# Antibody Fv replacements against bacterial aspartate 1-decarboxylase

The target was a bacterial aspartate 1-decarboxylase: MLRAFLKAKLYPVRVTGKNLEYEGSLGLSRALIKEAGLAAGERVLVVNLANGERFETYLIEEEEEGACWLKGGAARLGEIGDRLIVMAFVYLEASESITPLIIKVDSDNSLLEKT

The starting Fv, numbered sequentially along each chain, was: VH: QVQLVQSGAEVKKPGSSVKVSCKASGGESRIYSRSWVRQAPGQGLEWMGWISRYSDYTNYAQKFQGRVIITADESSNTAYMELNSLKSEDTAVYYCAKMSFIIEKDEKDSGVRALYIWGQGTMVTVSS VL: DIVLTQTPLSLPVSLGDQASISCRSSQSAIDSNGKTNLHWYLQKPGQSPKLLIYKVSNLLSGVPDRFSGSGSGTDFTLKISRVEAEDLGVYFCSQKYGEYGATFGAGTKLELK

All structures and binding outcomes here came from computation, and none was measured.

## Step 1: phenylalanine in place of VH Glu107

Consider phenylalanine in place of VH Glu107, which was predicted to make binding far worse. In the starting design, this CDR-H3 glutamate only grazed target Ile80. The variant gave no reliable pose, so its contacts could not be read, and the small original contact did not explain so large a loss. The starting design remained the parent.

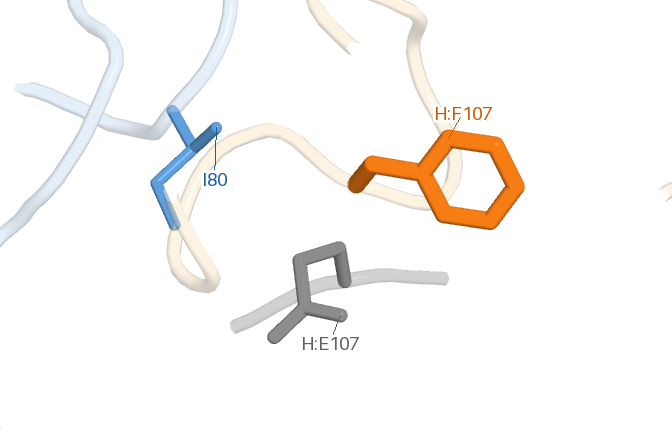
Phenylalanine in place of VH Glu107, overlaid on the parent's pose near Ile80, with the old side chain gray, the new one orange and target residues blue. Here and below, any dashes link polar atoms that lie close in one sampled model; only those that persist from model to model count as bonds in the text.

## Step 2: arginine in place of VH Ser52

When the binder took on arginine in place of VH Ser52, its predicted engagement with the target was enhanced. The CDR-H2 serine had brushed target Glu65, whereas the arginine brushed Ala31 in a target helix. Elsewhere, VH Ser33 lost its hydrogen bond to target Glu65, and VL Lys96 lost its salt bridge to target Glu63.

These contacts did not account for the gain, although a long, positive side chain plausibly suited the acidic surroundings. The variant became the parent.

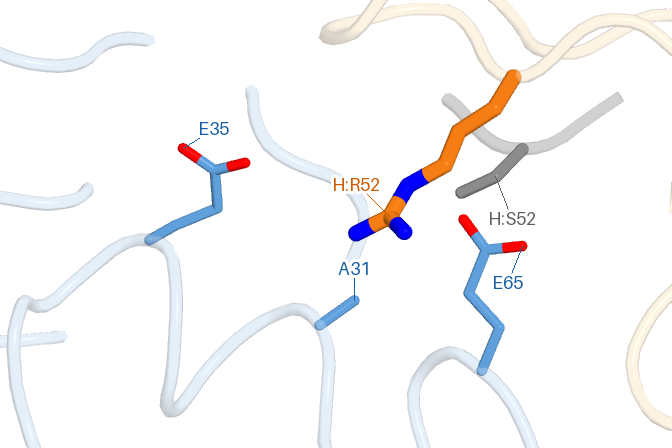
Arginine in place of VH Ser52, with target Ala31, Glu35 and Glu65.

## Step 3: glutamate in place of VH Lys105

For binding to the target, glutamate in place of VH Lys105 was harmful in the model. Neither residue made a lasting target contact from this CDR-H3 position. Elsewhere, target Glu65 lost its packing with VH Trp50 and its salt bridge with VH Arg113. VH Glu28 and VH Tyr32 gained hydrogen bonds to the target backbone, but Glu28 also came close to the like-charged target Asp106.

Reversing the charge may have acted indirectly, through loop shape or repulsion from an acidic surface. The parent was kept.

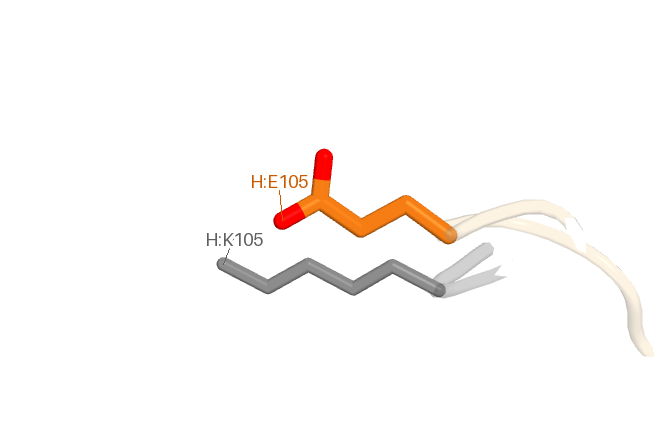
Glutamate in place of VH Lys105, with no target residue near enough to be drawn.

## Step 4: glutamine in place of VH Arg53

For this binder, glutamine in place of VH Arg53 hindered predicted binding. The CDR-H2 arginine had lightly touched target Leu111 and Leu112, while the shorter, neutral glutamine held no consistent contact. Reach may have mattered, as may positive charge near target Asp106. Arg53 stayed.

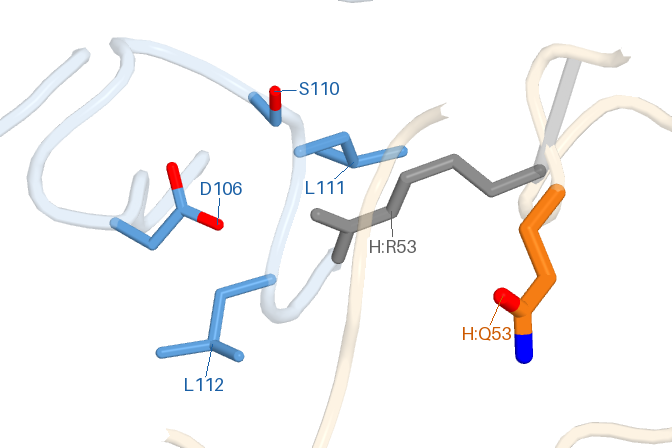
Glutamine in place of VH Arg53, with target Asp106, Ser110, Leu111 and Leu112.

## Step 5: tryptophan in place of VH Phe101

With tryptophan in place of VH Phe101, computed affinity rose far above that of the parent. The CDR-H3 phenylalanine had rested against target Thr16, Glu64, Glu65, Gly66 and Asp108, with a hydrogen bond from its backbone to Asp108. Tryptophan kept most of this, extended the packing to target Ala67 and added a hydrogen bond from its backbone to target Arg14. At target Glu65, it exchanged packing for a hydrogen bond to the main chain.

The indole probably filled the site better while supplying an NH donor that phenylalanine lacks. Elsewhere, VH Glu107 settled against target Ile80 and VH Glu28 bonded to the backbone of target Ser107, while VH Arg113 lost its salt bridge to target Glu65. Trp101 was carried forward.

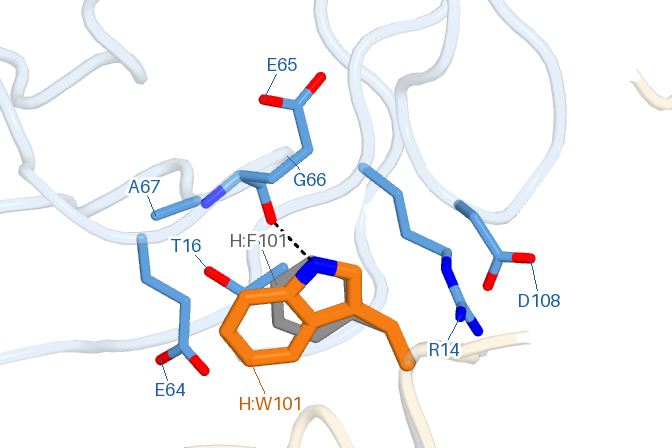
Tryptophan in place of VH Phe101, with target Arg14, Thr16, Glu64 to Ala67 and Asp108.

## Step 6: leucine in place of VH Arg113

Consider next leucine in place of VH Arg113, which improved modelled binding. The CDR-H3 arginine had lain against target Glu64 and Glu65 and hydrogen-bonded to the Glu65 backbone. Leucine kept the packing without the bond. Meanwhile, VH Arg52 packed against target Ala31, VL Lys96 formed a salt bridge with target Glu64, and VL Glu99 made a backbone-to-backbone hydrogen bond with target Glu65.

The arginine had already lost its salt bridge, so a compact nonpolar side chain may have covered the same surface at lower cost and let neighbouring residues approach. This variant became the parent.

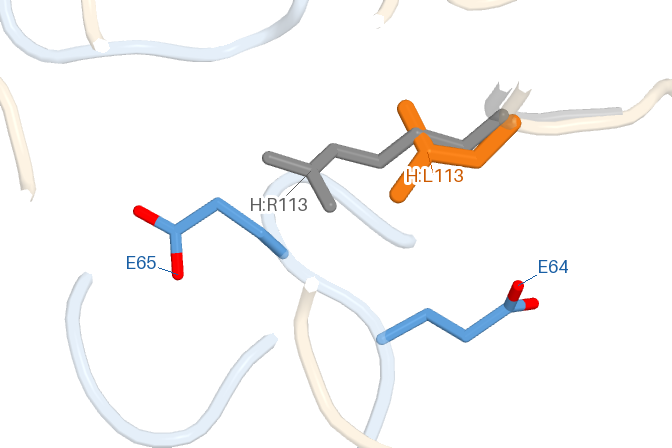
Leucine in place of VH Arg113, with target Glu64 and Glu65.

## Step 7: phenylalanine in place of VH Trp101

When the binder took back phenylalanine in place of VH Trp101, its predicted engagement was severely impaired. The hydrogen bonds to target Arg14 and to the backbone of target Glu65 and Gly66 disappeared, along with packing against target Ala67 and Asp108. VH Arg52 and VH Glu107 also lost their packing against target Ala31 and Ile80, respectively.

Tryptophan was thus favored with either arginine or leucine at VH 113, supporting the inference that an aromatic ring alone was not enough. Trp101 stayed.

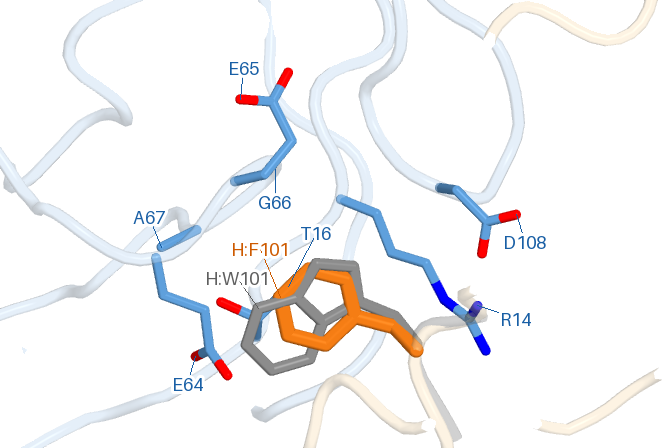
Phenylalanine in place of VH Trp101, with target Arg14, Thr16, Glu64 to Ala67 and Asp108.

## Step 8: aspartate in place of VL Gly98

For predicted binding, aspartate in place of VL Gly98 was detrimental. The CDR-L3 glycine had skimmed target Glu63 and Glu64, but aspartate made no stable contact. The adjacent VL Glu99 lost its backbone bond with target Glu65, and more distant contacts went too, from VH Glu28 to target Ser107 and from VH Tyr54 to target Ser110. Either charge repulsion or the addition of a side chain could have been responsible. The parent was unchanged.

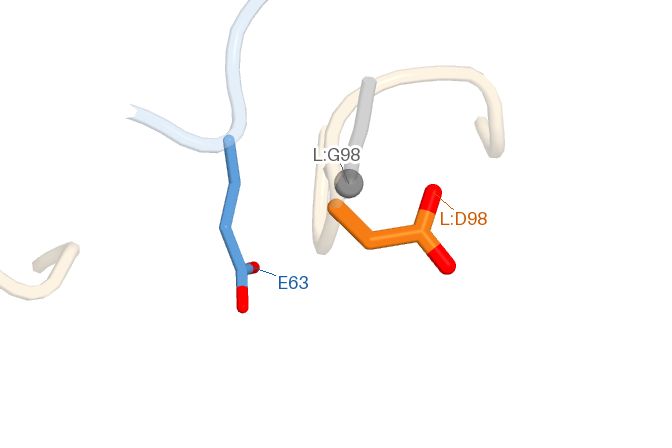
Aspartate in place of VL Gly98, with target Glu63.

## Step 9: threonine in place of VL Gly98

For this binder, threonine in place of VL Gly98 hindered modelled binding. It too made no lasting target contact. VL Glu99 again lost its backbone bond with target Glu65, and VL Tyr100 lost its packing there, although VH Ser29 gained packing against target Leu112.

Because threonine is neutral, charge could not explain both results at this position. More likely, glycine's small size or backbone freedom let CDR-L3 lie close to the target's acidic loop. Gly98 was retained.

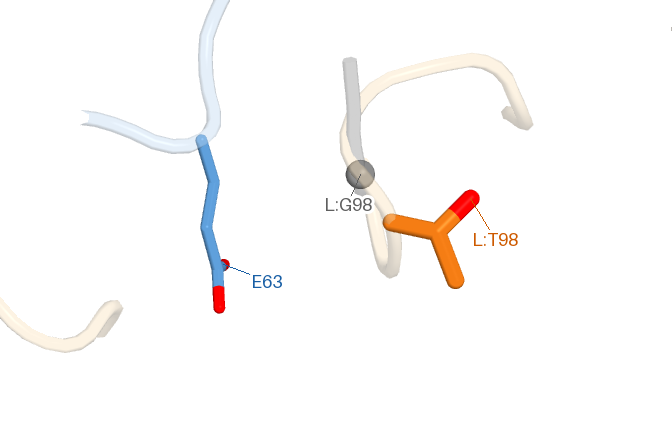
Threonine in place of VL Gly98, with target Glu63.

## Step 10: leucine in place of VL Tyr100

With leucine in place of VL Tyr100, computed affinity stayed near that of the parent. Both residues packed against target Glu65, suggesting that this CDR-L3 contact needed neither the ring nor its hydroxyl. VH Arg53 gained a hydrogen bond to the backbone of target Leu112, while VH Trp50 lost its packing with target Glu65 and VH Trp101 its bond to target Arg14. The replacement was not adopted.

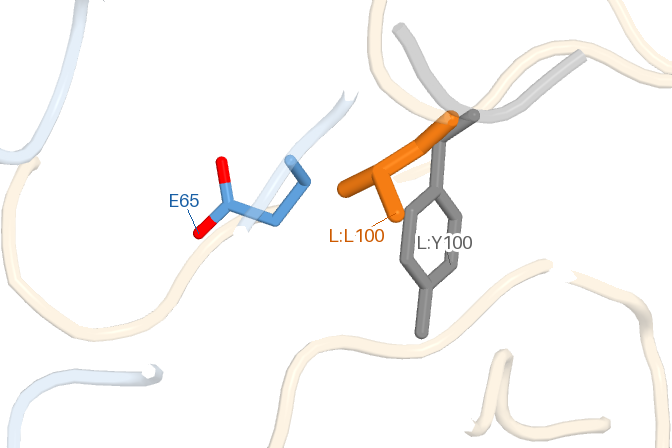
Leucine in place of VL Tyr100, with target Glu65.

## Step 11: glycine in place of VH Ser29

Consider glycine in place of VH Ser29, which left predicted binding about the same. The CDR-H1 serine had only marginal contact with target Asp106 and Leu112, and glycine had none that persisted. VH Tyr54 also lost its packing against target Ser110. The serine apparently contributed little, and the parent was kept.

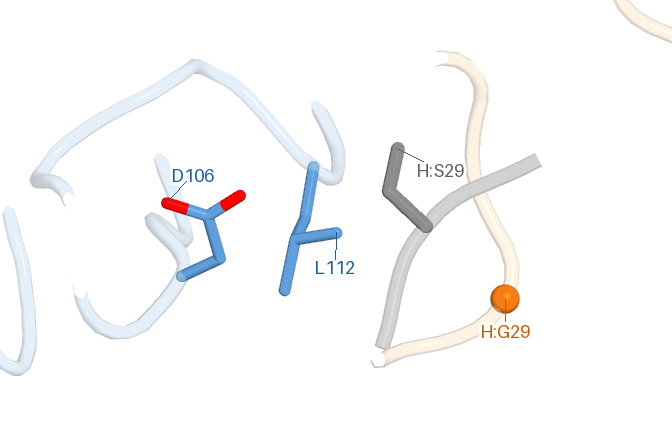
Glycine in place of VH Ser29, with target Asp106 and Leu112.

## Step 12: glutamine in place of VH Ile103

When the binder took on glutamine in place of VH Ile103, its expected engagement was greatly impaired. The CDR-H3 isoleucine had packed against target Arg14 and Ile80, and glutamine kept only Ile80. The salt bridges from VH Arg52 to target Glu65 and from VL Glu99 to target Arg30 were lost, as was VH Glu107's packing against target Ile80. VH Ser33 regained its hydrogen bond to target Glu65.

A branched hydrocarbon probably suited Ile80 and the aliphatic stem of Arg14 better than a flexible amide did, and may have steadied the wider interface. Ile103 stayed.

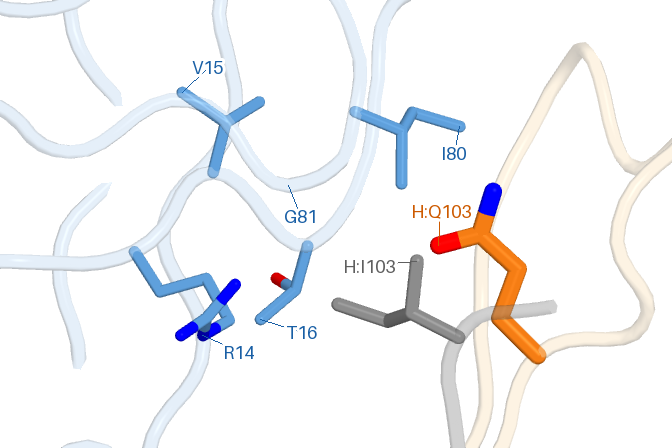
Glutamine in place of VH Ile103, with target Arg14, Val15, Thr16, Ile80 and Gly81.

## Step 13: leucine in place of VH Asp109

For binding to the target, leucine in place of VH Asp109 was inconsequential in the model. This CDR-H3 position met target Lys18 through a backbone-to-backbone hydrogen bond, which leucine preserved. VH Glu107 lost its packing against target Ile80 without evident cost. The parent did not change.

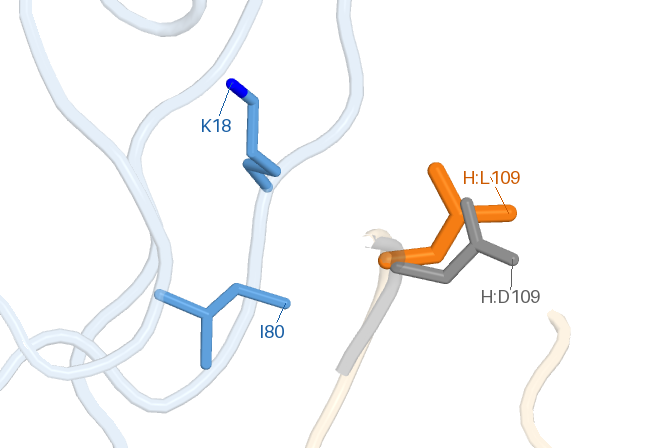
Leucine in place of VH Asp109, with target Lys18 and Ile80.

## Step 14: threonine in place of VH Asp109

For this binder, threonine in place of VH Asp109 was roughly neutral for predicted binding. The backbone bond with target Lys18 again survived. Acidic, nonpolar and small polar side chains all fared alike, which suggested that the main chain did the work here. Asp109 was kept.

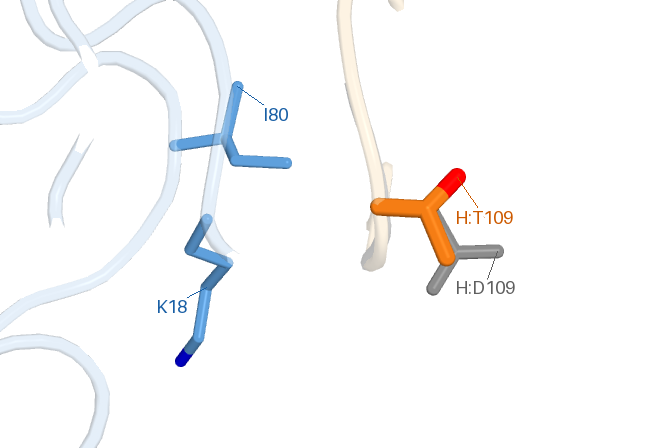
Threonine in place of VH Asp109, with target Lys18 and Ile80.

## Step 15: glycine in place of VH Ser110

With glycine in place of VH Ser110, computed affinity fell far below that of the parent. The CDR-H3 serine had rested on target Trp69, whereas glycine only grazed target Thr16, Gly17 and Ile80. The neighbouring VH Asp109 lost its backbone bond with target Lys18, and VH Tyr54 came away from the target's own Ser110.

Glycine probably both removed a close fit and loosened the segment that paired with the target backbone. The serine was retained.

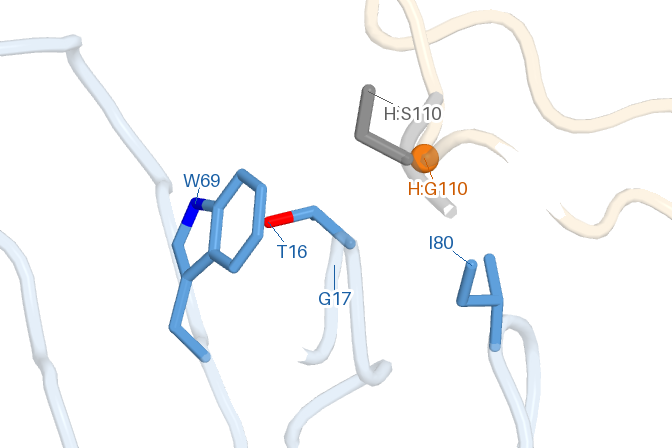
Glycine in place of VH Ser110, with target Thr16, Gly17, Trp69 and Ile80.

## Step 16: tyrosine in place of VL Lys96

Consider tyrosine in place of VL Lys96, which worsened predicted binding. The CDR-L3 lysine's salt bridge with target Glu64 gave way to simple packing. VH Arg53 gained packing against target Leu111, but VH Glu28 lost its hydrogen bonds to target Ser107, and VH Trp50 lost its packing with target Glu65. A neutral ring was probably a poor substitute for a positive charge beside this run of glutamates. Lys96 stayed.

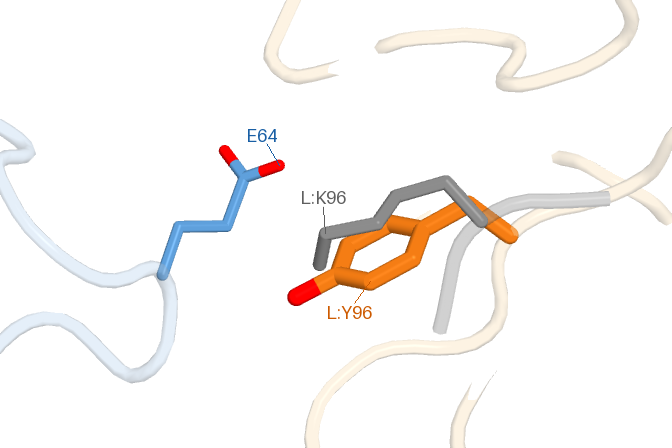
Tyrosine in place of VL Lys96, with target Glu64.

## The final design

The best design was the parent established in step 6, carrying arginine in place of VH Ser52, tryptophan in place of VH Phe101 and leucine in place of VH Arg113. It was predicted to bind far better than the starting Fv, with a confidently modelled interface.

Its sequence was: VH: QVQLVQSGAEVKKPGSSVKVSCKASGGESRIYSRSWVRQAPGQGLEWMGWIRRYSDYTNYAQKFQGRVIITADESSNTAYMELNSLKSEDTAVYYCAKMSWIIEKDEKDSGVLALYIWGQGTMVTVSS VL: DIVLTQTPLSLPVSLGDQASISCRSSQSAIDSNGKTNLHWYLQKPGQSPKLLIYKVSNLLSGVPDRFSGSGSGTDFTLKISRVEAEDLGVYFCSQKYGEYGATFGAGTKLELK

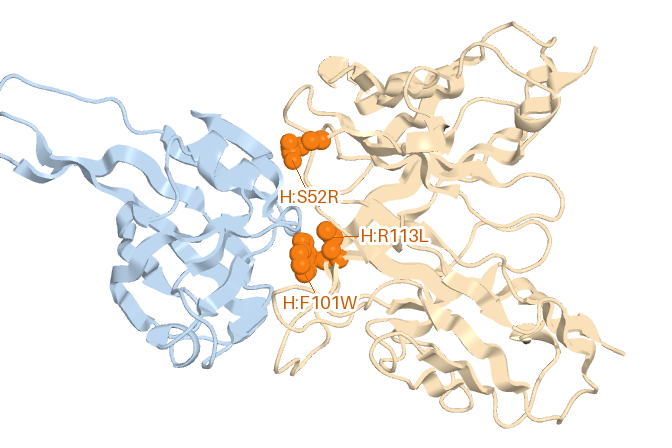
The whole final complex, with the target pale blue, the binder pale orange and side chains that differ from the start as orange spheres.

## What the predictions favored against this target

In CDR-H3, the predictions most strongly favored tryptophan at VH 101, packing and hydrogen-bonding along the target's Glu64 to Ala67 loop, nonpolar isoleucine at VH 103 against target Arg14 and Ile80, and serine at VH 110 against target Trp69.

Around the acidic loop, they favored arginine at VH 52, which bridged to target Glu65 in the final model, lysine at VL 96 opposite target Glu64, and glycine at VL 98. Positive charge was also preferred at VH 53 and VH 105, but not everywhere: leucine outperformed arginine at VH 113. VH 29, VH 109 and VL 100 tolerated the replacements tried.

The predictions argued against a smaller ring at VH 101, a polar amide at VH 103, glycine at VH 110, a side chain at VL 98 and phenylalanine at VH 107. Sparse contact with the target did not mean that a position was free to change.